Q: An arginine sits on an exposed strand of my target, the FeoA domain protein from Eubacteriales. How does my 91-residue minibinder meet it?

The target is: MTSEQAVSSKFQRERNPMVSAPQIPLAMVSGGETVKVLSIRGKDEVQRFLRNLGFIEGAEVTVISELGGNVIVSVKGTRVAVSKSMAARVVTG

The starting binder is: SVDLANPQRWTIVFGEPQSPEAAARWLRAVLESIKRTAPGEDILLTLRFGPPVSERDKEYLREAIERFVRELGLDPGKILYEVITLAEANQ

In silico complex, binder last:
């Protein structure tokens, strides 16, 4: 029984700038969804690498294809295919 | 001949060591996405590796790309690829 009191809750998903949506790693985002980059996890080298690819705070990312945590996305007009390991470092909302 | 003056850029990121077969499987999935979402476009496909890549593995991947392009019916004259390894930014 996990978060089951949430089952009895009728809380609707709301898009309120003052209330953050649940955060999930990019690796868990379904194909066809558009999300925003909230932060990047990892050492400075990883963060710099992903920022160079266009994953910066506030960037919109559209998932083109998802397969087992490997994703192909569109970010800043560029298509980027990231492995599960790298996609897990990108926190989205 | 390939004339990629203004290609649509696609980057595949390989951040950790993996077998050439696993890399080829991911490459195929990306090429399938190119066929589906960017048919007929000029493509620059960049493979970015964090770990070192042997010459044997590069050749395996080159052959895999060429095979998949043919099998998927993509135009080999519209796809240029390159392999880039990560370099330490701080030395």
């Amino acid at each position: 029984m996990t978060s089951e009191q949430a089952v009895s809750s009728k809380f609707q998903r709301e898009r309120n700038p003052m209330v953050s949506a649940p955060q999930i790693p990019l690796a868990m985002v379904s194909g066809g969804e558009t999300v925003k980059v909230l932060s990047i996890r990892g050492k400075d080298e990883v963060q710099r690498f992903l920022r160079n690819l266009g994953f910066i705070e506030g960037a919109e990312v559209t998932v083109i294809s998802e397969l087992g945590g490997n994703v192909i996305v569109s970010v800043k007009g560029t298509r980027v295919a990231v492995s599960k390991s790298m996609a897990a470092r990108v926190v989205t909302g | 001949s390939v004339d990629l003056a203004n290609p649509q850029r696609w980057t595949i990121v390989f951040g950790e060591p993996q077998s050439p077969e696993a890399a080829a499987r991911w490459l195929r999935a990306v090429l399938e996405s190119i066929k589906r979402t960017a048919p007929g476009e000029d493509i620059l496909l960049t493979l970015r590796f964090g770990p070192p890549v042997s010459e044997r593995d590069k050749e395996y991947l080159r052959e895999a790309i060429e095979r998949f392009v043919r099998e998927l019916g993509l135009d080999p004259g519209k796809i240029l690829y390159e392999v880039i390894t990560l370099a330490e930014a701080n030395q």

A: That is target R79. The binder's first strand makes backbone hydrogen bonds with it and with target A81, while binder W10 lies against it. The binder's first helix covers the surface around target I72. Every structure and binding outcome here is computed rather than measured. Each variant edits the best binder so far, called the reference, and is compared with it.

Q: In what direction, if any, would R36P move binding?

A: Downward, by prediction. Binder R36, in the first helix, only grazes target S65, yet the variant cannot be placed reliably on the target. Proline lacks a backbone NH and probably disrupts the helix.

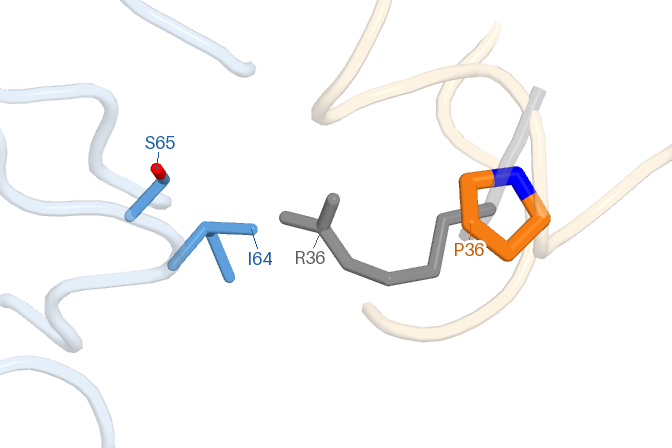
R36P laid onto the earlier design's pose, with the old side chain gray, the new one orange, and target I64 and S65 blue. Only one of the repeated predictions is pictured each time, with dashes for its possible hydrogen bonds; the text goes by what most predictions agree on, which may be fewer bonds.

Q: Before I order S33F, does it hurt binding?

A: No, it is predicted to help greatly, and this variant becomes the reference. From the first helix, serine scarcely reaches target I64 and I72. Phenylalanine rests against both and against S65, plausibly covering a hydrophobic patch that serine leaves open. Binder Q8, T11 and G15 also gain contacts with target R79, V80 and S83, respectively.

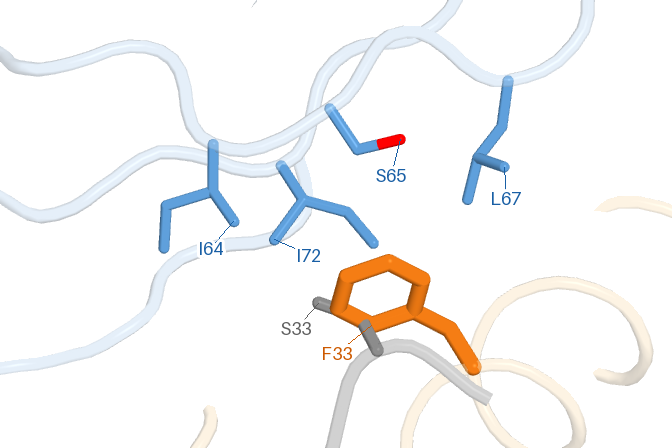
S33F with target I64, S65, L67 and I72.

Q: Good or bad for binding: F33Q?

A: Very bad, as modelled. Glutamine keeps target I72 and hydrogen-bonds to S65 but lets go of I64, and binder Q8 and V13 lose contacts too. A flexible amide seems a poor substitute for the ring.

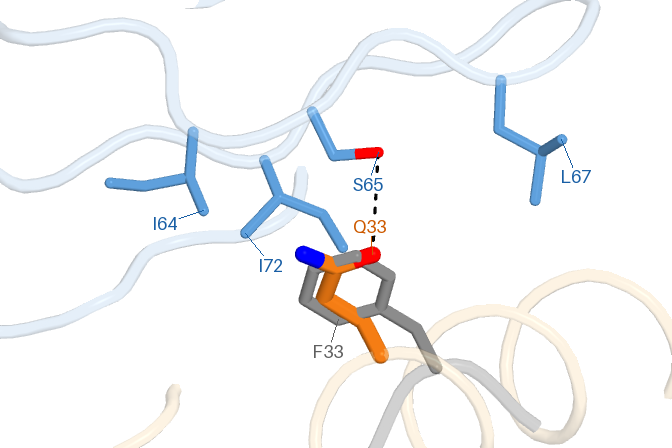
F33Q with target I64, S65, L67 and I72.

Q: Tell me what W26P does to affinity.

A: It lowers predicted affinity sharply. Binder W26 spans target N70, A81, V82 and S83, whereas proline just brushes N70. Binder V13 also loses its contacts with target S83 and M86, though binder A29 and F33 reach target L67. Proline may again be distorting the first helix.

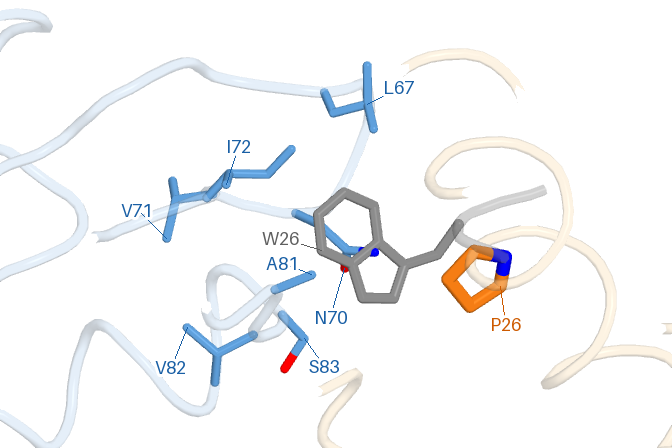
W26P with target N70, A81, V82, S83 and their neighbours.

Q: True or false: with W26V, the binder no longer binds as well as the reference.

A: False; it is predicted to bind better and becomes the reference, keeping S33F. Valine gives up the same tryptophan contacts as proline, which suggests that proline's trouble lies in the backbone. Binder R9 now meets target T78, and binder E16 hydrogen-bonds to target S85. Less bulk may let the binder settle differently, even as its T11 and V13 shed some contacts.

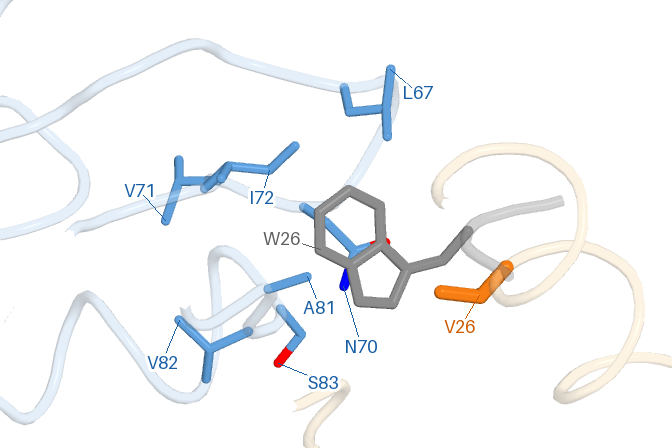
W26V with target N70, A81, V82, S83 and their neighbours.

Q: Which way, if any, would W10Y move binding?

A: Steeply downward, in the prediction. On the first strand, tryptophan lies against both target I72 and R79. Tyrosine stays on R79 and adds a hydrogen bond to it, but loses I72. The larger ring system is probably needed to bridge the two.

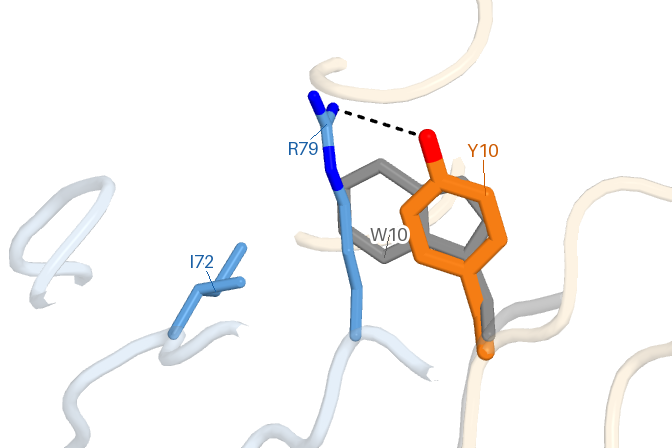
W10Y with target I72 and R79.

Q: Before F33M goes on the order sheet, does it hurt?

A: Yes, computed binding suffers badly. In this reference, binder F33 covers target I64, S65, L67 and I72, and methionine retains only I72. Being hydrophobic is apparently not enough here.

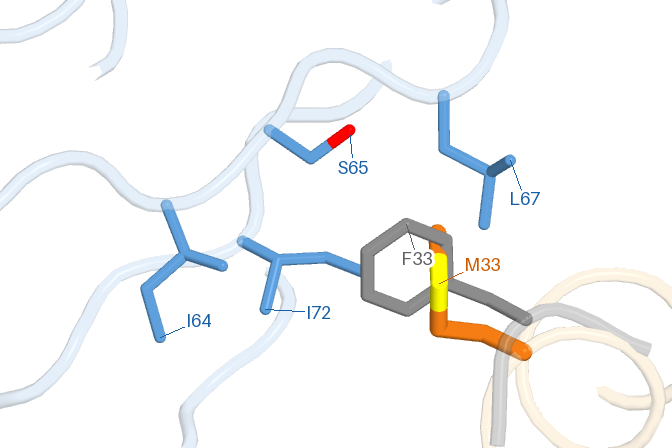
F33M with target I64, S65, L67 and I72.

Q: Is I12D good or bad for binding?

A: Very bad, by prediction. Binder I12 sits in the first strand against target A81, and with aspartate no dependable bound arrangement emerges. A likely reason is that aspartate brings charge into a nonpolar spot and is poorly suited to strands.

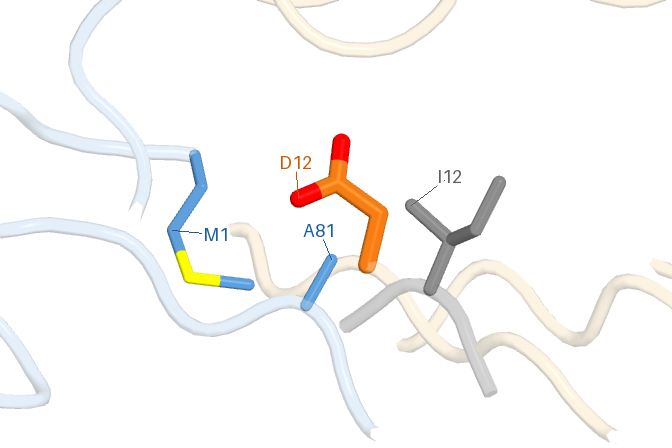
I12D with target M1 and A81.

Q: What does W10D do to affinity?

A: It lowers expected affinity a great deal. Tryptophan's bridge between target I72 and R79 is removed, and the binder's placement becomes uncertain. Aspartate could in principle pair with arginine, but that presumably cannot replace a broad aromatic surface.

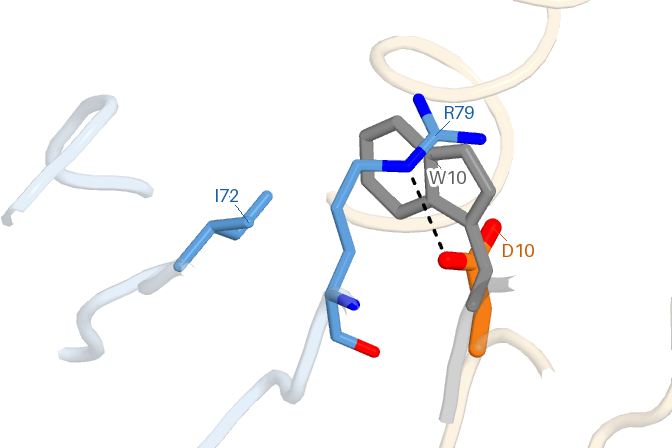
W10D with target I72 and R79.

Q: True or false: V13A binds less well than the reference.

A: False; modelled binding improves, so V13A joins S33F and W26V in the reference. Like valine, alanine nestles against target F49, L53 and V82 and keeps the backbone bond to A81. Binder L86 gains target N52, while binder I12 eases off target A81. The smaller side chain may fit more comfortably, though its unchanged partners leave the cause unclear.

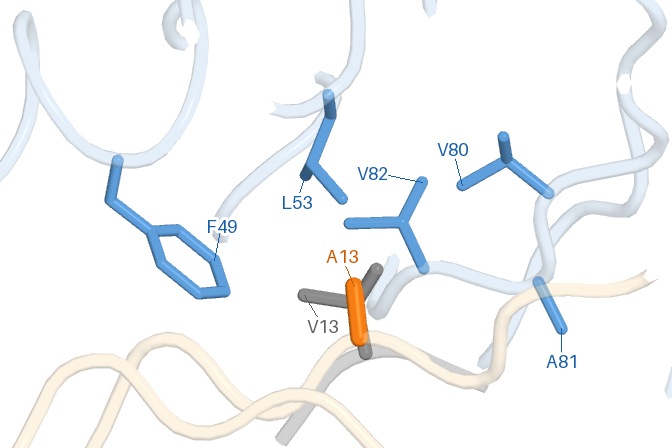
V13A with target F49, L53, V80, A81 and V82.

Q: In what direction, if any, would E16T move binding?

A: Far downward, as computed. From a loop, binder E16 hydrogen-bonds to target S85 and leans on M86. Threonine holds no lasting contact, probably because it is too short. New packing by binder T11, I12 and V26 does not make up the difference.

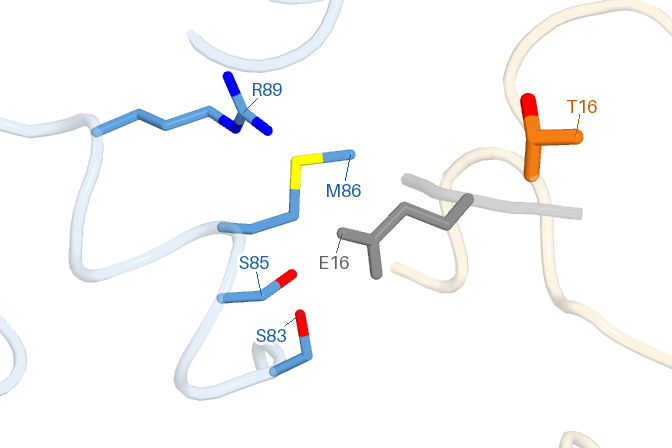
E16T with target S83, S85, M86 and R89.

Q: Before I order R9T, does it hurt binding?

A: No, it is predicted to be essentially neutral, so the reference keeps R9. Arginine rests on target T78, while threonine hydrogen-bonds to T78 and the backbone of G77. Both retain the backbone pairing with target R79, which may be what counts.

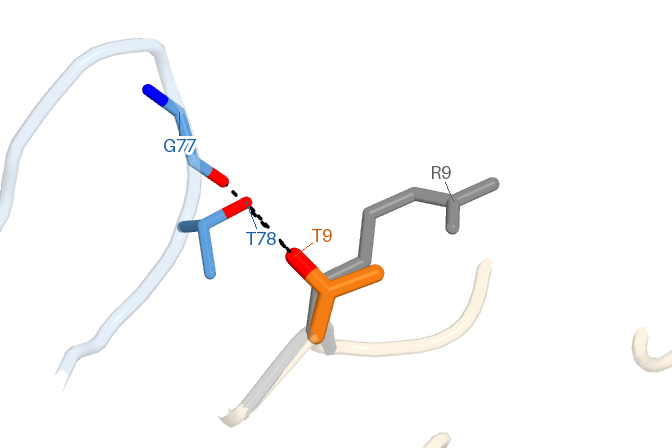
R9T with target G77 and T78.

Q: Good or bad for binding: F33H?

A: Neither, in the prediction, and binder F33 stays. Histidine keeps target I72 but loses I64, S65 and L67, just as methionine does, so the contacts do not explain their different outcomes. One inference is that a flat aromatic ring matters, since serine, glutamine and methionine all lack one.

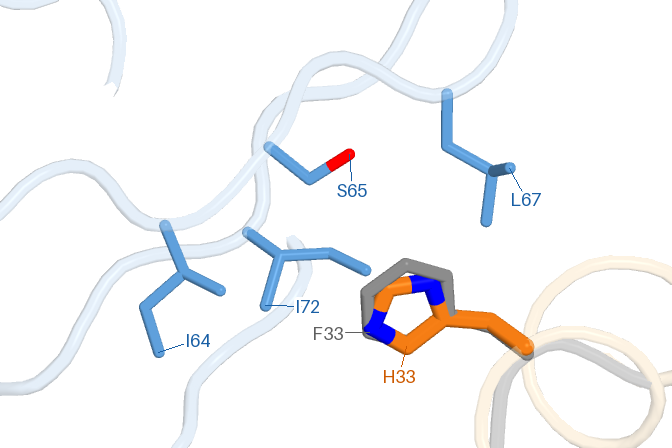
F33H with target I64, S65, L67 and I72.

Q: Tell me what I12M does to affinity.

A: It lowers predicted affinity. Both side chains only skim target A81, so direct contact says little. Isoleucine is beta-branched, unlike methionine or aspartate, and may better support the strand that pairs with the target.

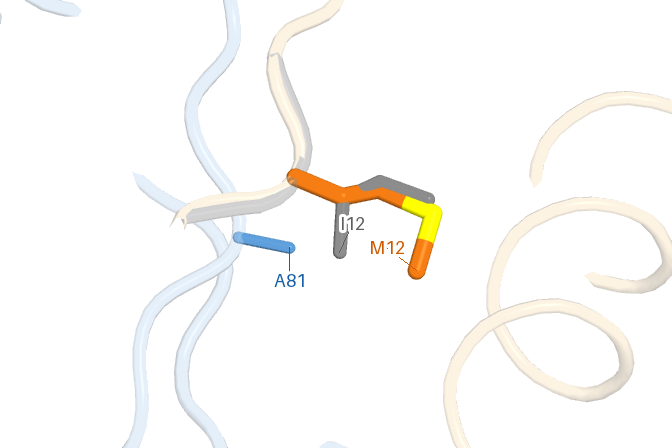
I12M with target A81.

Q: True or false: with F49Y, the binder holds the target less well than the reference does.

A: False; it is expected to bind about as well, and the reference stands. Binder F49, on the second strand, makes only glancing contact with the target's own F49, as does tyrosine. The added hydroxyl seems to matter little at this fringe. Elsewhere, binder E16 gains a hydrogen bond to target S83, and binder L86 leaves target N52.

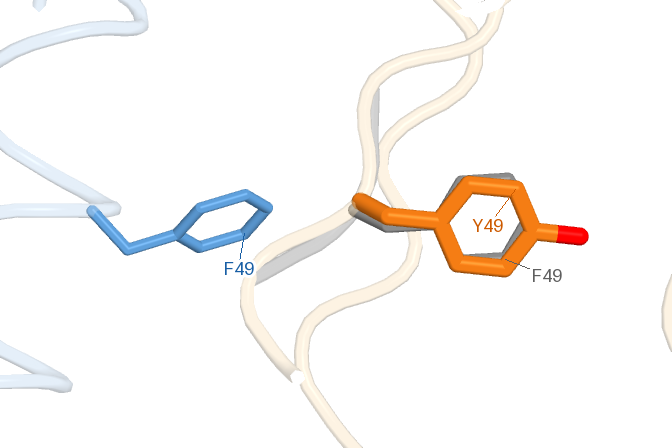
Binder edit F49Y with target F49.

Q: Which way, if any, would R9Q move binding?

A: Neither way; predicted binding stays about level, and the edit is not kept. Glutamine preserves both the packing against target T78 and the backbone bond to R79, so the positive charge appears dispensable. Binder L86 again parts from target N52 without evident cost.

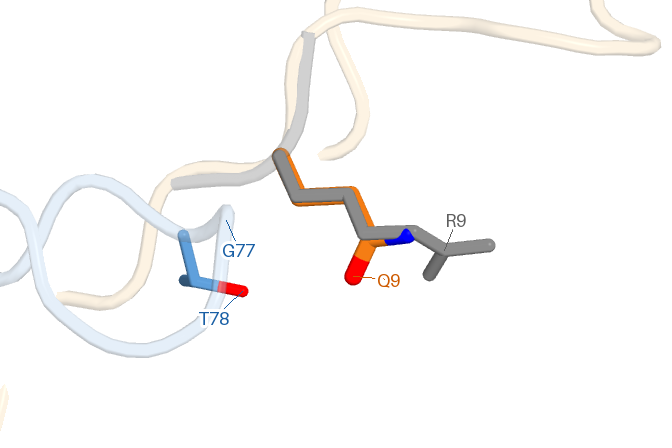
R9Q with target G77 and T78.

Q: Which design is best overall?

A: The one carrying W26V/S33F/V13A. It is predicted to bind far better than the start, with a confidently modelled interface.

Its sequence is: SVDLANPQRWTIAFGEPQSPEAAARVLRAVLEFIKRTAPGEDILLTLRFGPPVSERDKEYLREAIERFVRELGLDPGKILYEVITLAEANQ

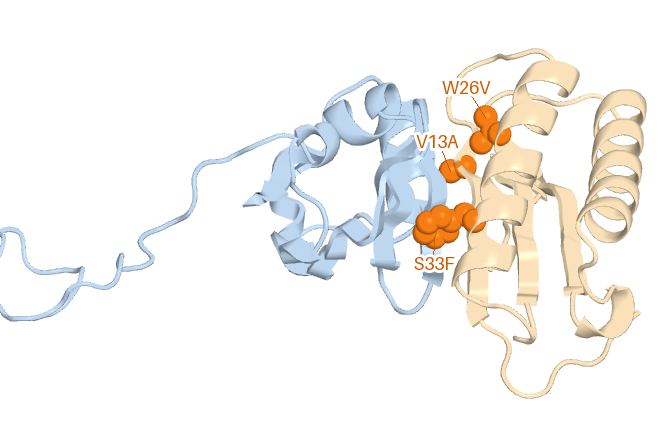
The whole final complex, with the target pale blue, the binder pale orange, and the side chains changed by W26V/S33F/V13A as orange spheres.

Q: So what does this target want from a binder?

A: The predictions favor a strand whose backbone, at binder positions 9, 11 and 13, pairs with target R79 and A81. Along it, they prefer tryptophan at 10 to bridge target I72 and R79, isoleucine at 12, and a small alanine at 13 against target F49, L53 and V82.

In the binder's helix, they favor an aromatic ring at 33, facing the patch around target I72, with phenylalanine and histidine about equal. Valine is preferred to tryptophan at 26. In the loop, glutamate at 16 supplies the reach to target S85 and M86. Binder positions 9 and 49 tolerate the alternatives tried.

They disfavor proline at helix positions 26 and 36, aspartate at strand positions 10 and 12, methionine at 12 or 33, and a short threonine at 16. They also argue against trading ring packing for a hydrogen bond, as with tyrosine at 10 or glutamine at 33.